# Side-chain preferences of an antibody Fv modelled against an ArsR-family regulator

The surface covered by the binder combined a largely helical patch with neighbouring loops and arginine-rich strands. It belonged to a bacterial DNA-binding transcriptional regulator of the ArsR family, and the binder was an antibody Fv.

Target sequence: MTGDVFAALASPVRRELTSLLLSGPRPVNDLAAHFTMSRPSVSEHLRVLRDAGLVTERRHGRRRVYSLEPAPLRELSEWLTPYERFWRERLAGLRDLLDEEDL

Starting Fv: VH: EVQLVQSGAEVKKPGESLKISCKGSGYTFTDYPIGWVRQMPGKGLEWMGIIFLYWSYIRYSPSFQGQVTISADKSITTAYLQWSSLKASDTAMYYCARASDLNSLLVFDLWGQGTLVTVSS VL: DIVMTQTPLSSPVTLGQPASISCRSSQSLVSSDGDNYLSWLQQRPGQPPRLLITEASTRFSGVPDRFSGSGAGTDFTLKISRVEAEDVGVYYCMQSYDIPYTFGGGTKVEIK

Predicted starting complex, target first:
Amino acid sequence: MTGDVFAALASPVRRELTSLLLSGPRPVNDLAAHFTMSRPSVSEHLRVLRDAGLVTERRHGRRRVYSLEPAPLRELSEWLTPYERFWRERLAGLRDLLDEEDL
Amino acid sequence: EVQLVQSGAEVKKPGESLKISCKGSGYTFTDYPIGWVRQMPGKGLEWMGIIFLYWSYIRYSPSFQGQVTISADKSITTAYLQWSSLKASDTAMYYCARASDLNSLLVFDLWGQGTLVTVSS
Amino acid sequence: DIVMTQTPLSSPVTLGQPASISCRSSQSLVSSDGDNYLSWLQQRPGQPPRLLITEASTRFSGVPDRFSGSGAGTDFTLKISRVEAEDVGVYYCMQSYDIPYTFGGGTKVEIK
Repeated sequence: MTGDVFAALASPVRRELTSLLLSGPRPVNDLAAHFTMSRPSVSEHLRVLRDAGLVTERRHGRRRVYSLEPAPLRELSEWLTPYERFWRERLAGLRDLLDEEDL
Repeated sequence: EVQLVQSGAEVKKPGESLKISCKGSGYTFTDYPIGWVRQMPGKGLEWMGIIFLYWSYIRYSPSFQGQVTISADKSITTAYLQWSSLKASDTAMYYCARASDLNSLLVFDLWGQGTLVTVSS
Repeated sequence: DIVMTQTPLSSPVTLGQPASISCRSSQSLVSSDGDNYLSWLQQRPGQPPRLLITEASTRFSGVPDRFSGSGAGTDFTLKISRVEAEDVGVYYCMQSYDIPYTFGGGTKVEIK
């Protein structure tokens, strides 16, 4: 992988692009239509995502179709796991304190 | 056969409404946007706008924004171009064209036969 | 809006001789990856346009190899190596870099 998943997803545009692909593969014409920026600008964002392994491109007839790759997203999920545990434990302790006050 | 077939020629008076059609066949209609292009008599080509059929996004040239309405009916694989009130200056040939995204750029790789619209008092 | 300027307006050519058509854009059509957002169209008399060249230089499927495109950035050329009777018509360049998509004014190729 020549790109960093975290760096690739730092851009709101690139997060929106990955969100659009959650419903399945889409050609670049459909993805570009969602934004008001120029076609080269959308294509550059897609290239950054591809270099990070987050999307793949293939030719399907006269279309360039992008698909979301789920494997690199596991890196993000694993990074978040200890923070989720931290928050869950803090919220559980706060809930116990609030319930005791009700008594 | 992969083709775009447009509705027939129209002769109208100023102030009348008009809706012309472009039917795609021989391919998956929603996979490719449909653009509309005007050619005034003896003149060149002008891009009017495009409908991206999967999510039904529509983009207009600023020159045509508010002047026409682009729409589609996916169930009958047909795109439309529509005027609420025609002017004599709307006299032109109107083409629909299918867009592909060869190497990430939009190109019109399939064209309809054209619909001649004549608006005269 | 990106303005596309074509020259010449008319190109009368003897059968079997070459023709050359120029297209200039008011801003660069090349991306950072080197892609040129320019296509060439042919409109024969009484017919709709048809796609000839994409990406400035790539011939579309079914287009004879006597048609070739070149150039990058702002200056593009369409060449017909040996003009045939069926090549009579008007040729347009088109940019798809940014909306609104725009065409050159057209170049009429005719047999003299």

All structures and binding outcomes described here were computed by structure prediction rather than measured. Numbering is sequential along each chain; antibody residues are marked heavy or light, and all others belong to the target. Each mutation was made in, and compared with, the parent sequence, meaning the best design up to that round.

## 1. Heavy P33D

Heavy P33, in CDR-H1, rested against target N29. Its replacement by aspartate reduced predicted binding. The complex could not be modelled with confidence, although repulsion from nearby D30 was a possible cause.

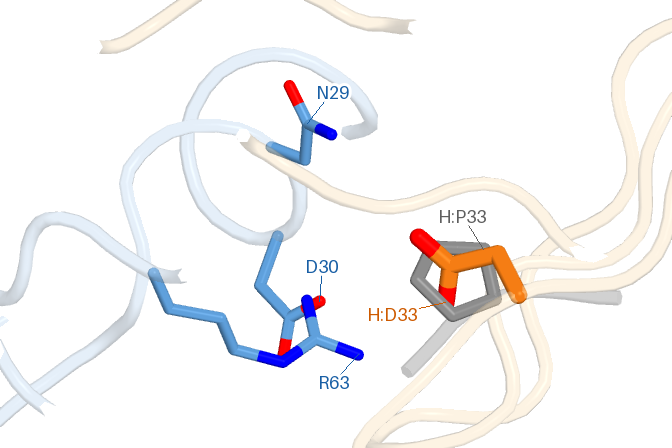
Heavy P33D, with the old side chain in gray, the new one in orange and target N29, D30 and R63 in blue. In every panel, a dashed line is a polar contact in that particular model; only those that persist from model to model count as bonds in the text.

## 2. Heavy Y57F

In CDR-H2, heavy Y57 lay against target A33 and H34 and hydrogen-bonded to the histidine. Phenylalanine, which lacks the hydroxyl, came out behind in the prediction. No reliable structure was available to show whether losing that bond was responsible.

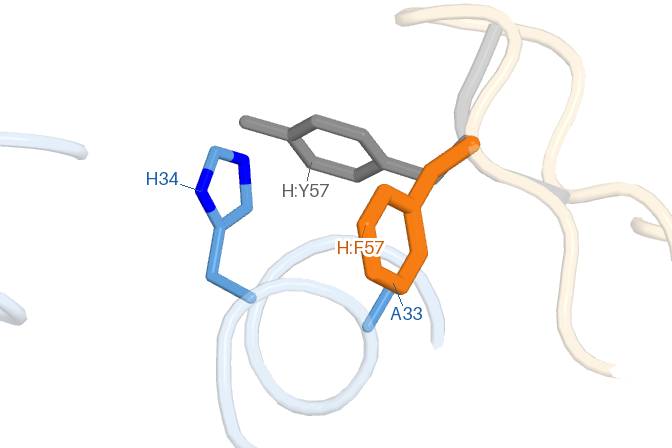
Heavy Y57F beside target A33 and H34.

## 3. Heavy Y54K

Lysine replaced heavy Y54, a CDR-H2 residue in contact with target R26. The mutation was predicted to impair binding. The Fv's placement was uncertain, but a positive charge beside arginine would plausibly be unfavourable.

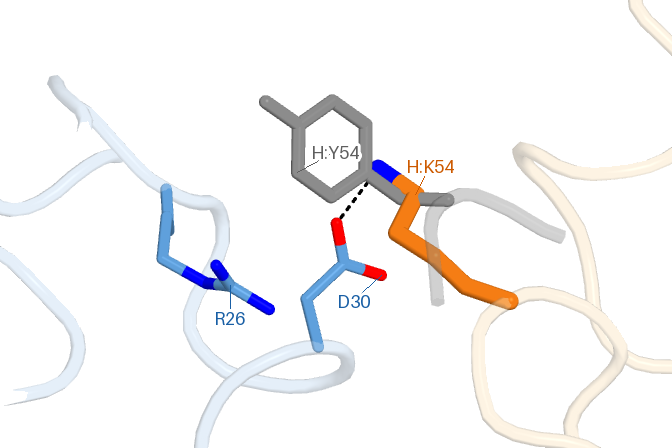
Heavy Y54K near target R26 and D30.

## 4. Light Y97F

Light Y97, in CDR-L3, touched target P40 and shared a backbone hydrogen bond with R39. With phenylalanine, the modelled interaction became weaker. No dependable arrangement emerged, and the old contacts offered no explanation, since neither obviously required the hydroxyl.

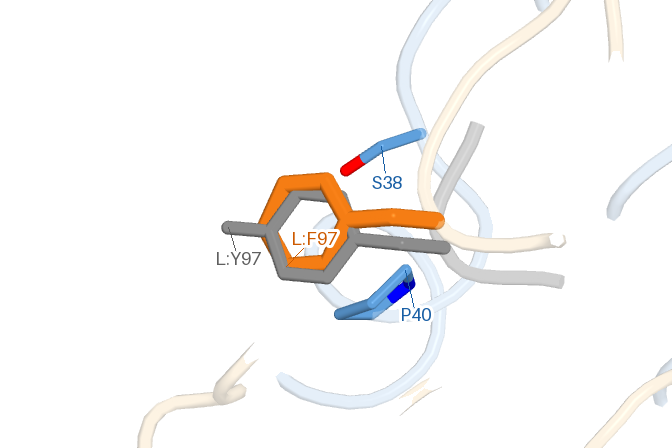
Light Y97F with target S38 and P40.

## 5. Heavy S104D

Heavy S104, in CDR-H3, hydrogen-bonded to target R39 through its backbone. Aspartate improved predicted binding and was carried forward.

The new residue kept that bond, packed against V28 and Y66, hydrogen-bonded to S43 and Y66, and formed a salt bridge with R64. A carboxylate probably suited this site because it could accept bonds from hydroxyls while pairing with arginine. Elsewhere, heavy D31 exchanged its salt bridge to R63 for one to R26, and heavy R98 no longer lay near the like-charged R62, which may also have helped.

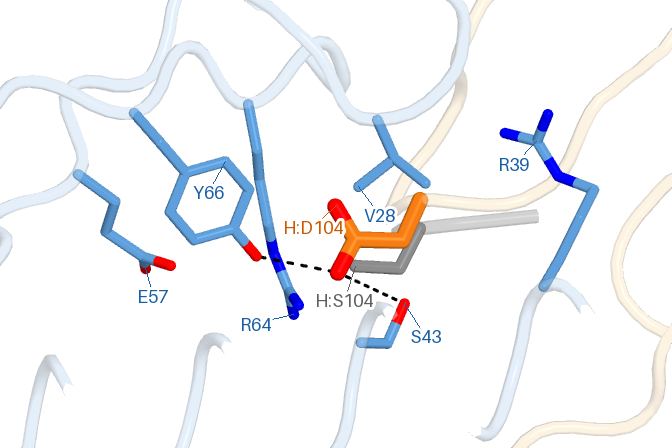
Heavy S104D among target V28, R39, S43, R64 and Y66.

## 6. Light S96F

Light S96, in CDR-L3, only grazed target R39. Substituting phenylalanine greatly reduced predicted binding and left the binding geometry unresolved. With so little direct contact to lose, the bulky ring may have disturbed the antibody's own loop packing.

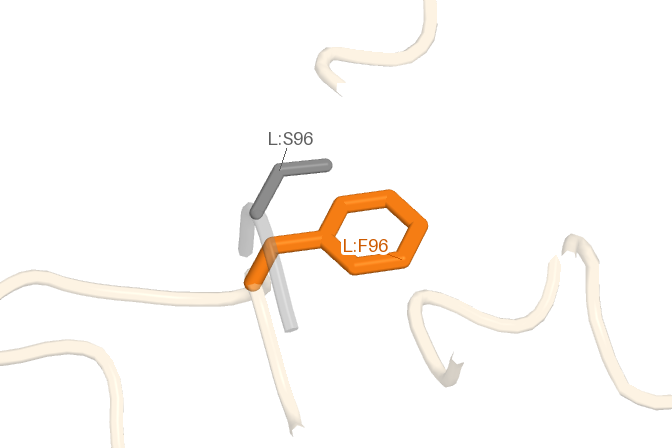
Light S96F, with no target residue near enough to be drawn.

## 7. Heavy W55N

Heavy W55, in CDR-H2, spanned target L20, D30 and L31. Asparagine fell far behind in the prediction. No trustworthy complex resulted, but a small amide was presumably unable to cover the leucines as the indole had.

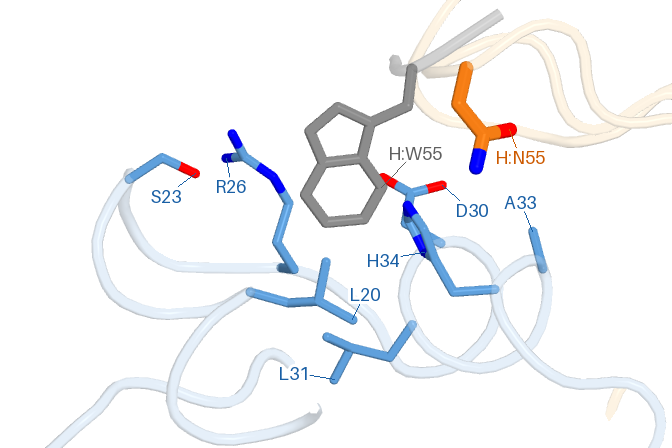
Heavy W55N facing target L20, R26, D30, L31 and H34.

## 8. Heavy Y57I

In the parent sequence, heavy Y57 now packed only against target A33. Changing it to isoleucine strengthened the modelled interaction, and the mutation was retained alongside heavy S104D.

Isoleucine contacted both A33 and H34, while light S32 lost a hydrogen bond to E44. A compact, branched side chain seemed to fit this helical surface well, implying that tyrosine's earlier hydrogen bond was dispensable given a suitable shape.

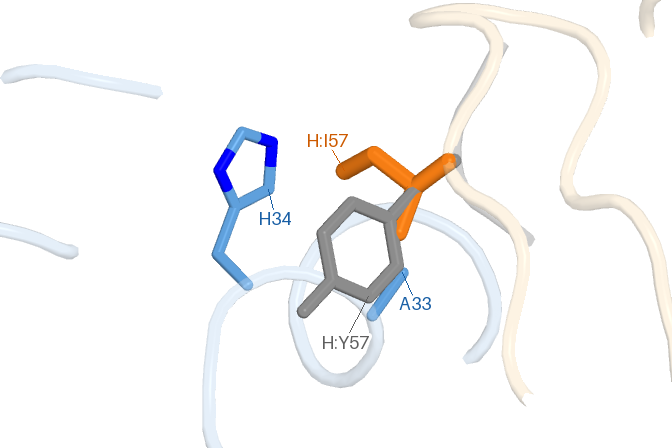
Heavy Y57I next to target A33 and H34.

## 9. Heavy A99I

Heavy A99, near the base of CDR-H3, made marginal contact with target N29. Isoleucine was expected to reduce affinity sharply. It found no consistent target partner, and contacts of heavy D31 with R26, heavy Y32 with R63 and heavy D101 with P27 disappeared. The added bulk probably displaced the surrounding loops.

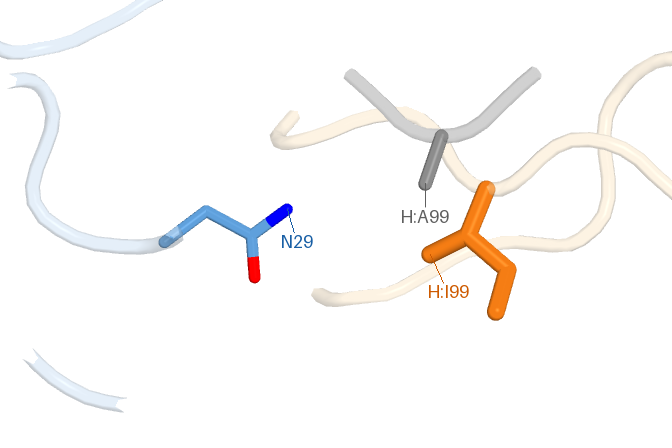
Heavy A99I near target N29.

## 10. Heavy I57F

Heavy I57, lying against target A33 and H34, was changed to phenylalanine. The modelled interaction became much weaker. The ring reached the same residues and the light S32 bond to E44 returned, but packing was lost between heavy W55 and L31, heavy L106 and N29, and light S31 and P40. Phenylalanine had now trailed both tyrosine and isoleucine, suggesting that it imposed a ring's bulk without a compensating hydroxyl.

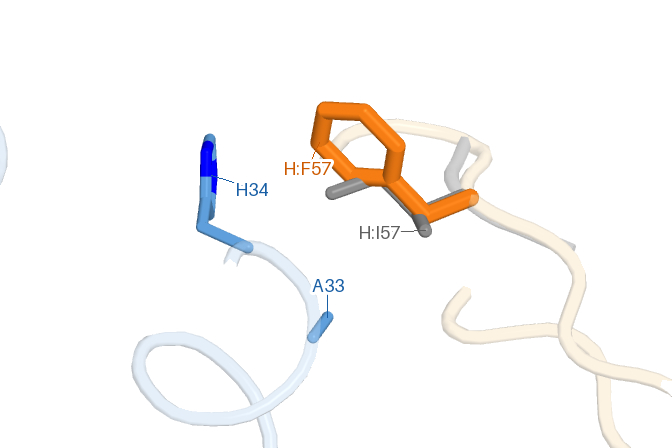
Heavy I57F alongside target A33 and H34.

## 11. Heavy P33Y

Tyrosine was introduced at heavy P33, which still contacted target N29. This variant came out ahead in the prediction and became the parent sequence.

The ring covered both N29 and D30. New hydrogen bonds linked heavy R59 to the F35 backbone, the heavy N103 backbone to that of R64, and the heavy D104 backbone to N29, although heavy D31 and heavy Y32 lost polar contacts. Tyrosine probably offered broader packing than proline without the charge that aspartate had brought near D30.

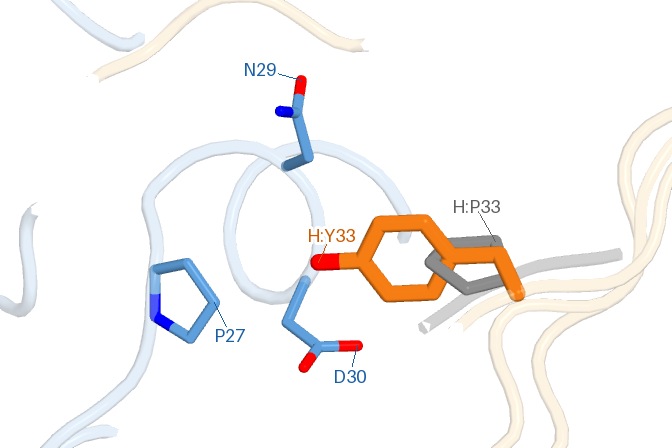
Heavy P33Y with target P27, N29 and D30.

## 12. Heavy W55D

Heavy W55 now extended across target L20, R26, D30, L31 and H34. Aspartate here was predicted to impair binding. It formed a salt bridge with R26 and a hydrogen bond with H34, but left the leucines and sat close to the negatively charged D30. The polar gains apparently failed to offset repulsion and lost nonpolar coverage.

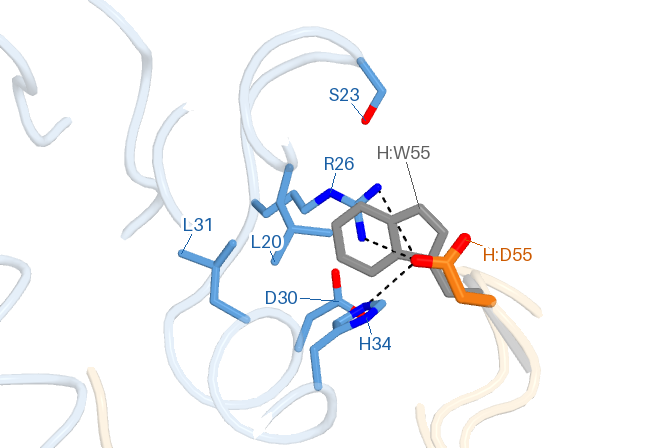
Heavy W55D among target L20, R26, D30, L31 and H34.

## 13. Light D98H

Light D98, in CDR-L3, rested on target S38. Histidine left predicted binding essentially unchanged and was not adopted. Its packing extended to M37 and some contacts formed elsewhere, while light D33 lost a salt bridge with R64, so gains and losses may have cancelled.

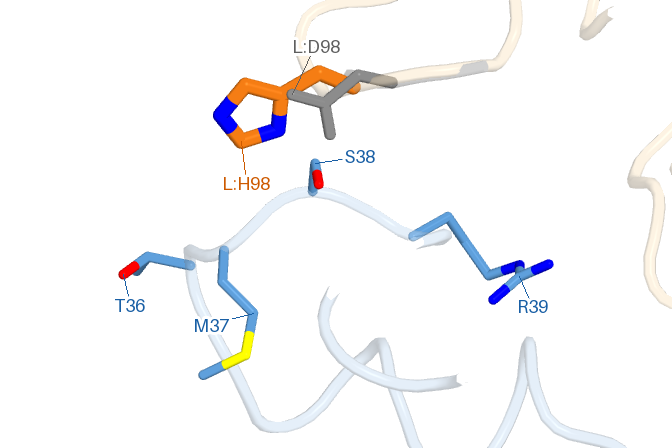
Light D98H beside target T36, M37, S38 and R39.

## 14. Light S31D

Light S31, in CDR-L1, scarcely reached target R39. Aspartate came out about level in the prediction, and the parent sequence was kept. It paired with R39 and touched P40, but the bridge from light D33 to R64 was lost, perhaps trading one ion pair for another.

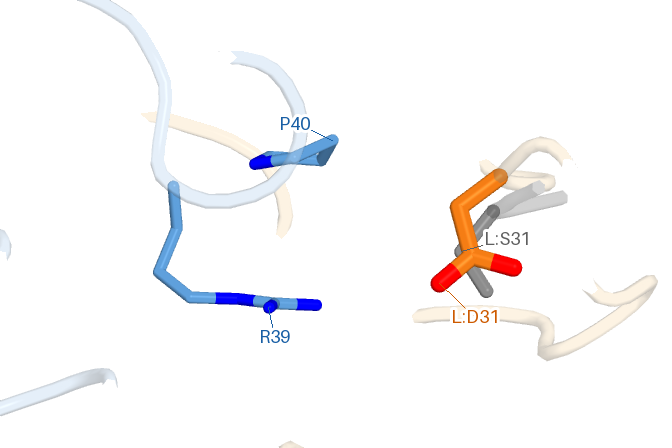
Light S31D near target R39 and P40.

## 15. Heavy Y54G

Glycine removed the side chain of heavy Y54, which lay against target R26. Predicted binding was strongly reduced. Only a glancing contact with D30 remained at this position. Together with the lysine result, this suggested that aromatic packing against arginine mattered, although glycine may also have loosened the loop.

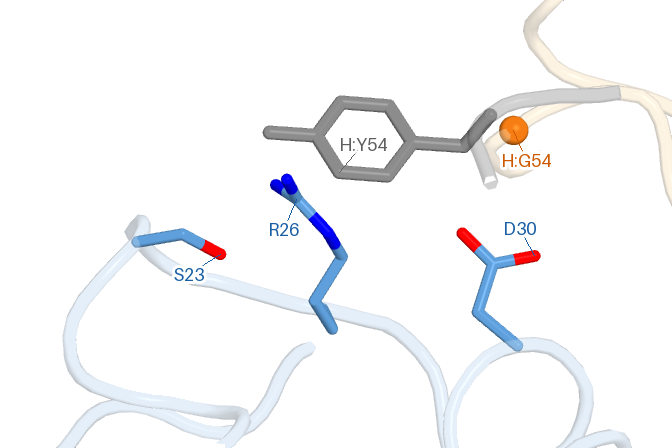
Heavy Y54G with target S23, R26 and D30.

## 16. Heavy W55V

Valine replaced heavy W55 on the patch formed by target L20, R26, D30, L31 and H34. The modelled interaction weakened. Valine retained only D30 and H34, so nonpolar character seemed insufficient without tryptophan's reach.

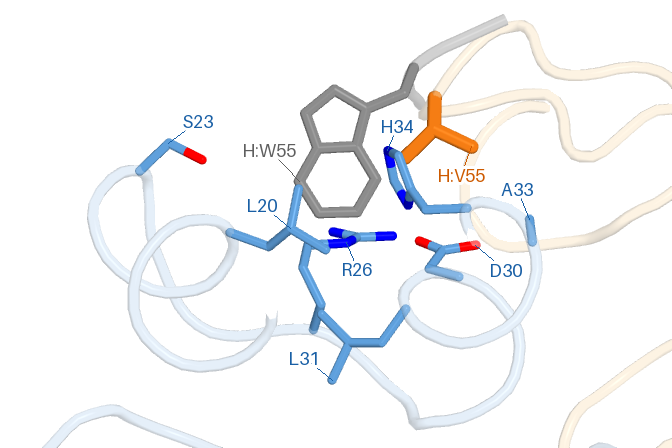
Heavy W55V facing target L20, R26, D30, L31 and H34.

## 17. Heavy D104L

Heavy D104 packed against target V28, R64 and Y66, with a salt bridge to R64, a hydrogen bond to Y66 and a backbone bond to N29. Leucine was expected to reduce affinity substantially. It still touched V28 and R64, and its backbone bonded to N29 and R39, but the carboxylate's interactions were gone, as was the light D33 bridge to R64. Aspartate's advantage over both serine and leucine therefore probably lay in charge and side-chain hydrogen bonding.

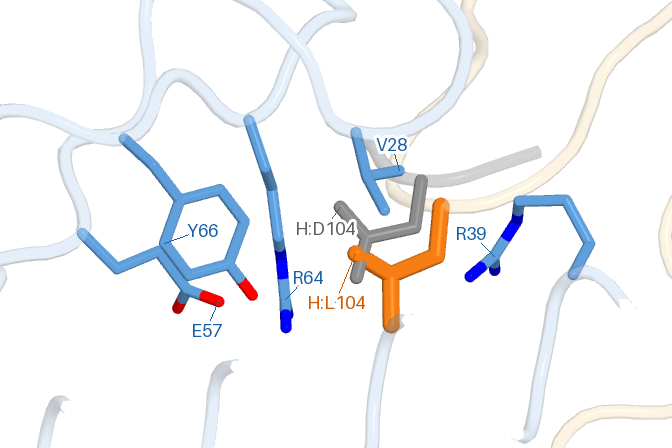
Heavy D104L among target V28, R39, E57, R64 and Y66.

## What the predictions favoured

The best design carried heavy P33Y/Y57I/S104D. It came out far ahead of the starting Fv in the prediction, with a confidently modelled interface.

Final Fv: VH: EVQLVQSGAEVKKPGESLKISCKGSGYTFTDYYIGWVRQMPGKGLEWMGIIFLYWSIIRYSPSFQGQVTISADKSITTAYLQWSSLKASDTAMYYCARASDLNDLLVFDLWGQGTLVTVSS VL: DIVMTQTPLSSPVTLGQPASISCRSSQSLVSSDGDNYLSWLQQRPGQPPRLLITEASTRFSGVPDRFSGSGAGTDFTLKISRVEAEDVGVYYCMQSYDIPYTFGGGTKVEIK

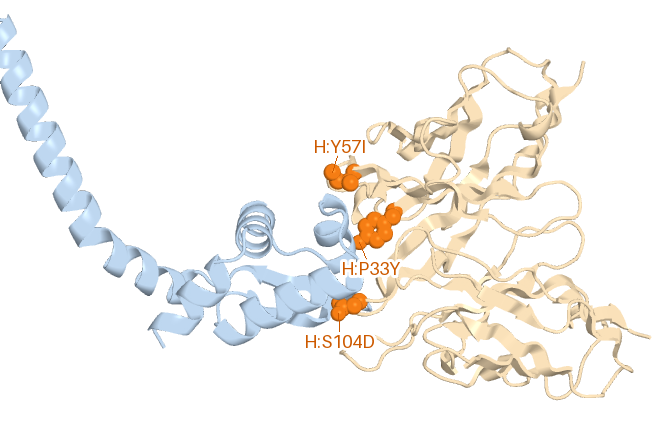
The final complex, with the target in pale blue, the Fv in pale orange and side chains differing from the start as orange spheres.

The heavy chain carried most of the interface. On the helical patch, the predictions favoured broad aromatic side chains: heavy Y33 over N29 and D30, heavy Y54 against R26, and heavy W55 reaching L20 and L31. Beside A33 and H34, they preferred the branched heavy I57. Toward the strands, they favoured the carboxylate of heavy D104, which engaged R64 and Y66.

The predictions disfavoured acidic residues at heavy 33 or 55, loss of the rings at heavy 54 or 55, leucine at heavy 104, phenylalanine at heavy 57 or light 97, and added bulk at heavy 99 or light 96. Light 31 and 98 tolerated the substitutions tested, but their extra contacts brought no predicted benefit.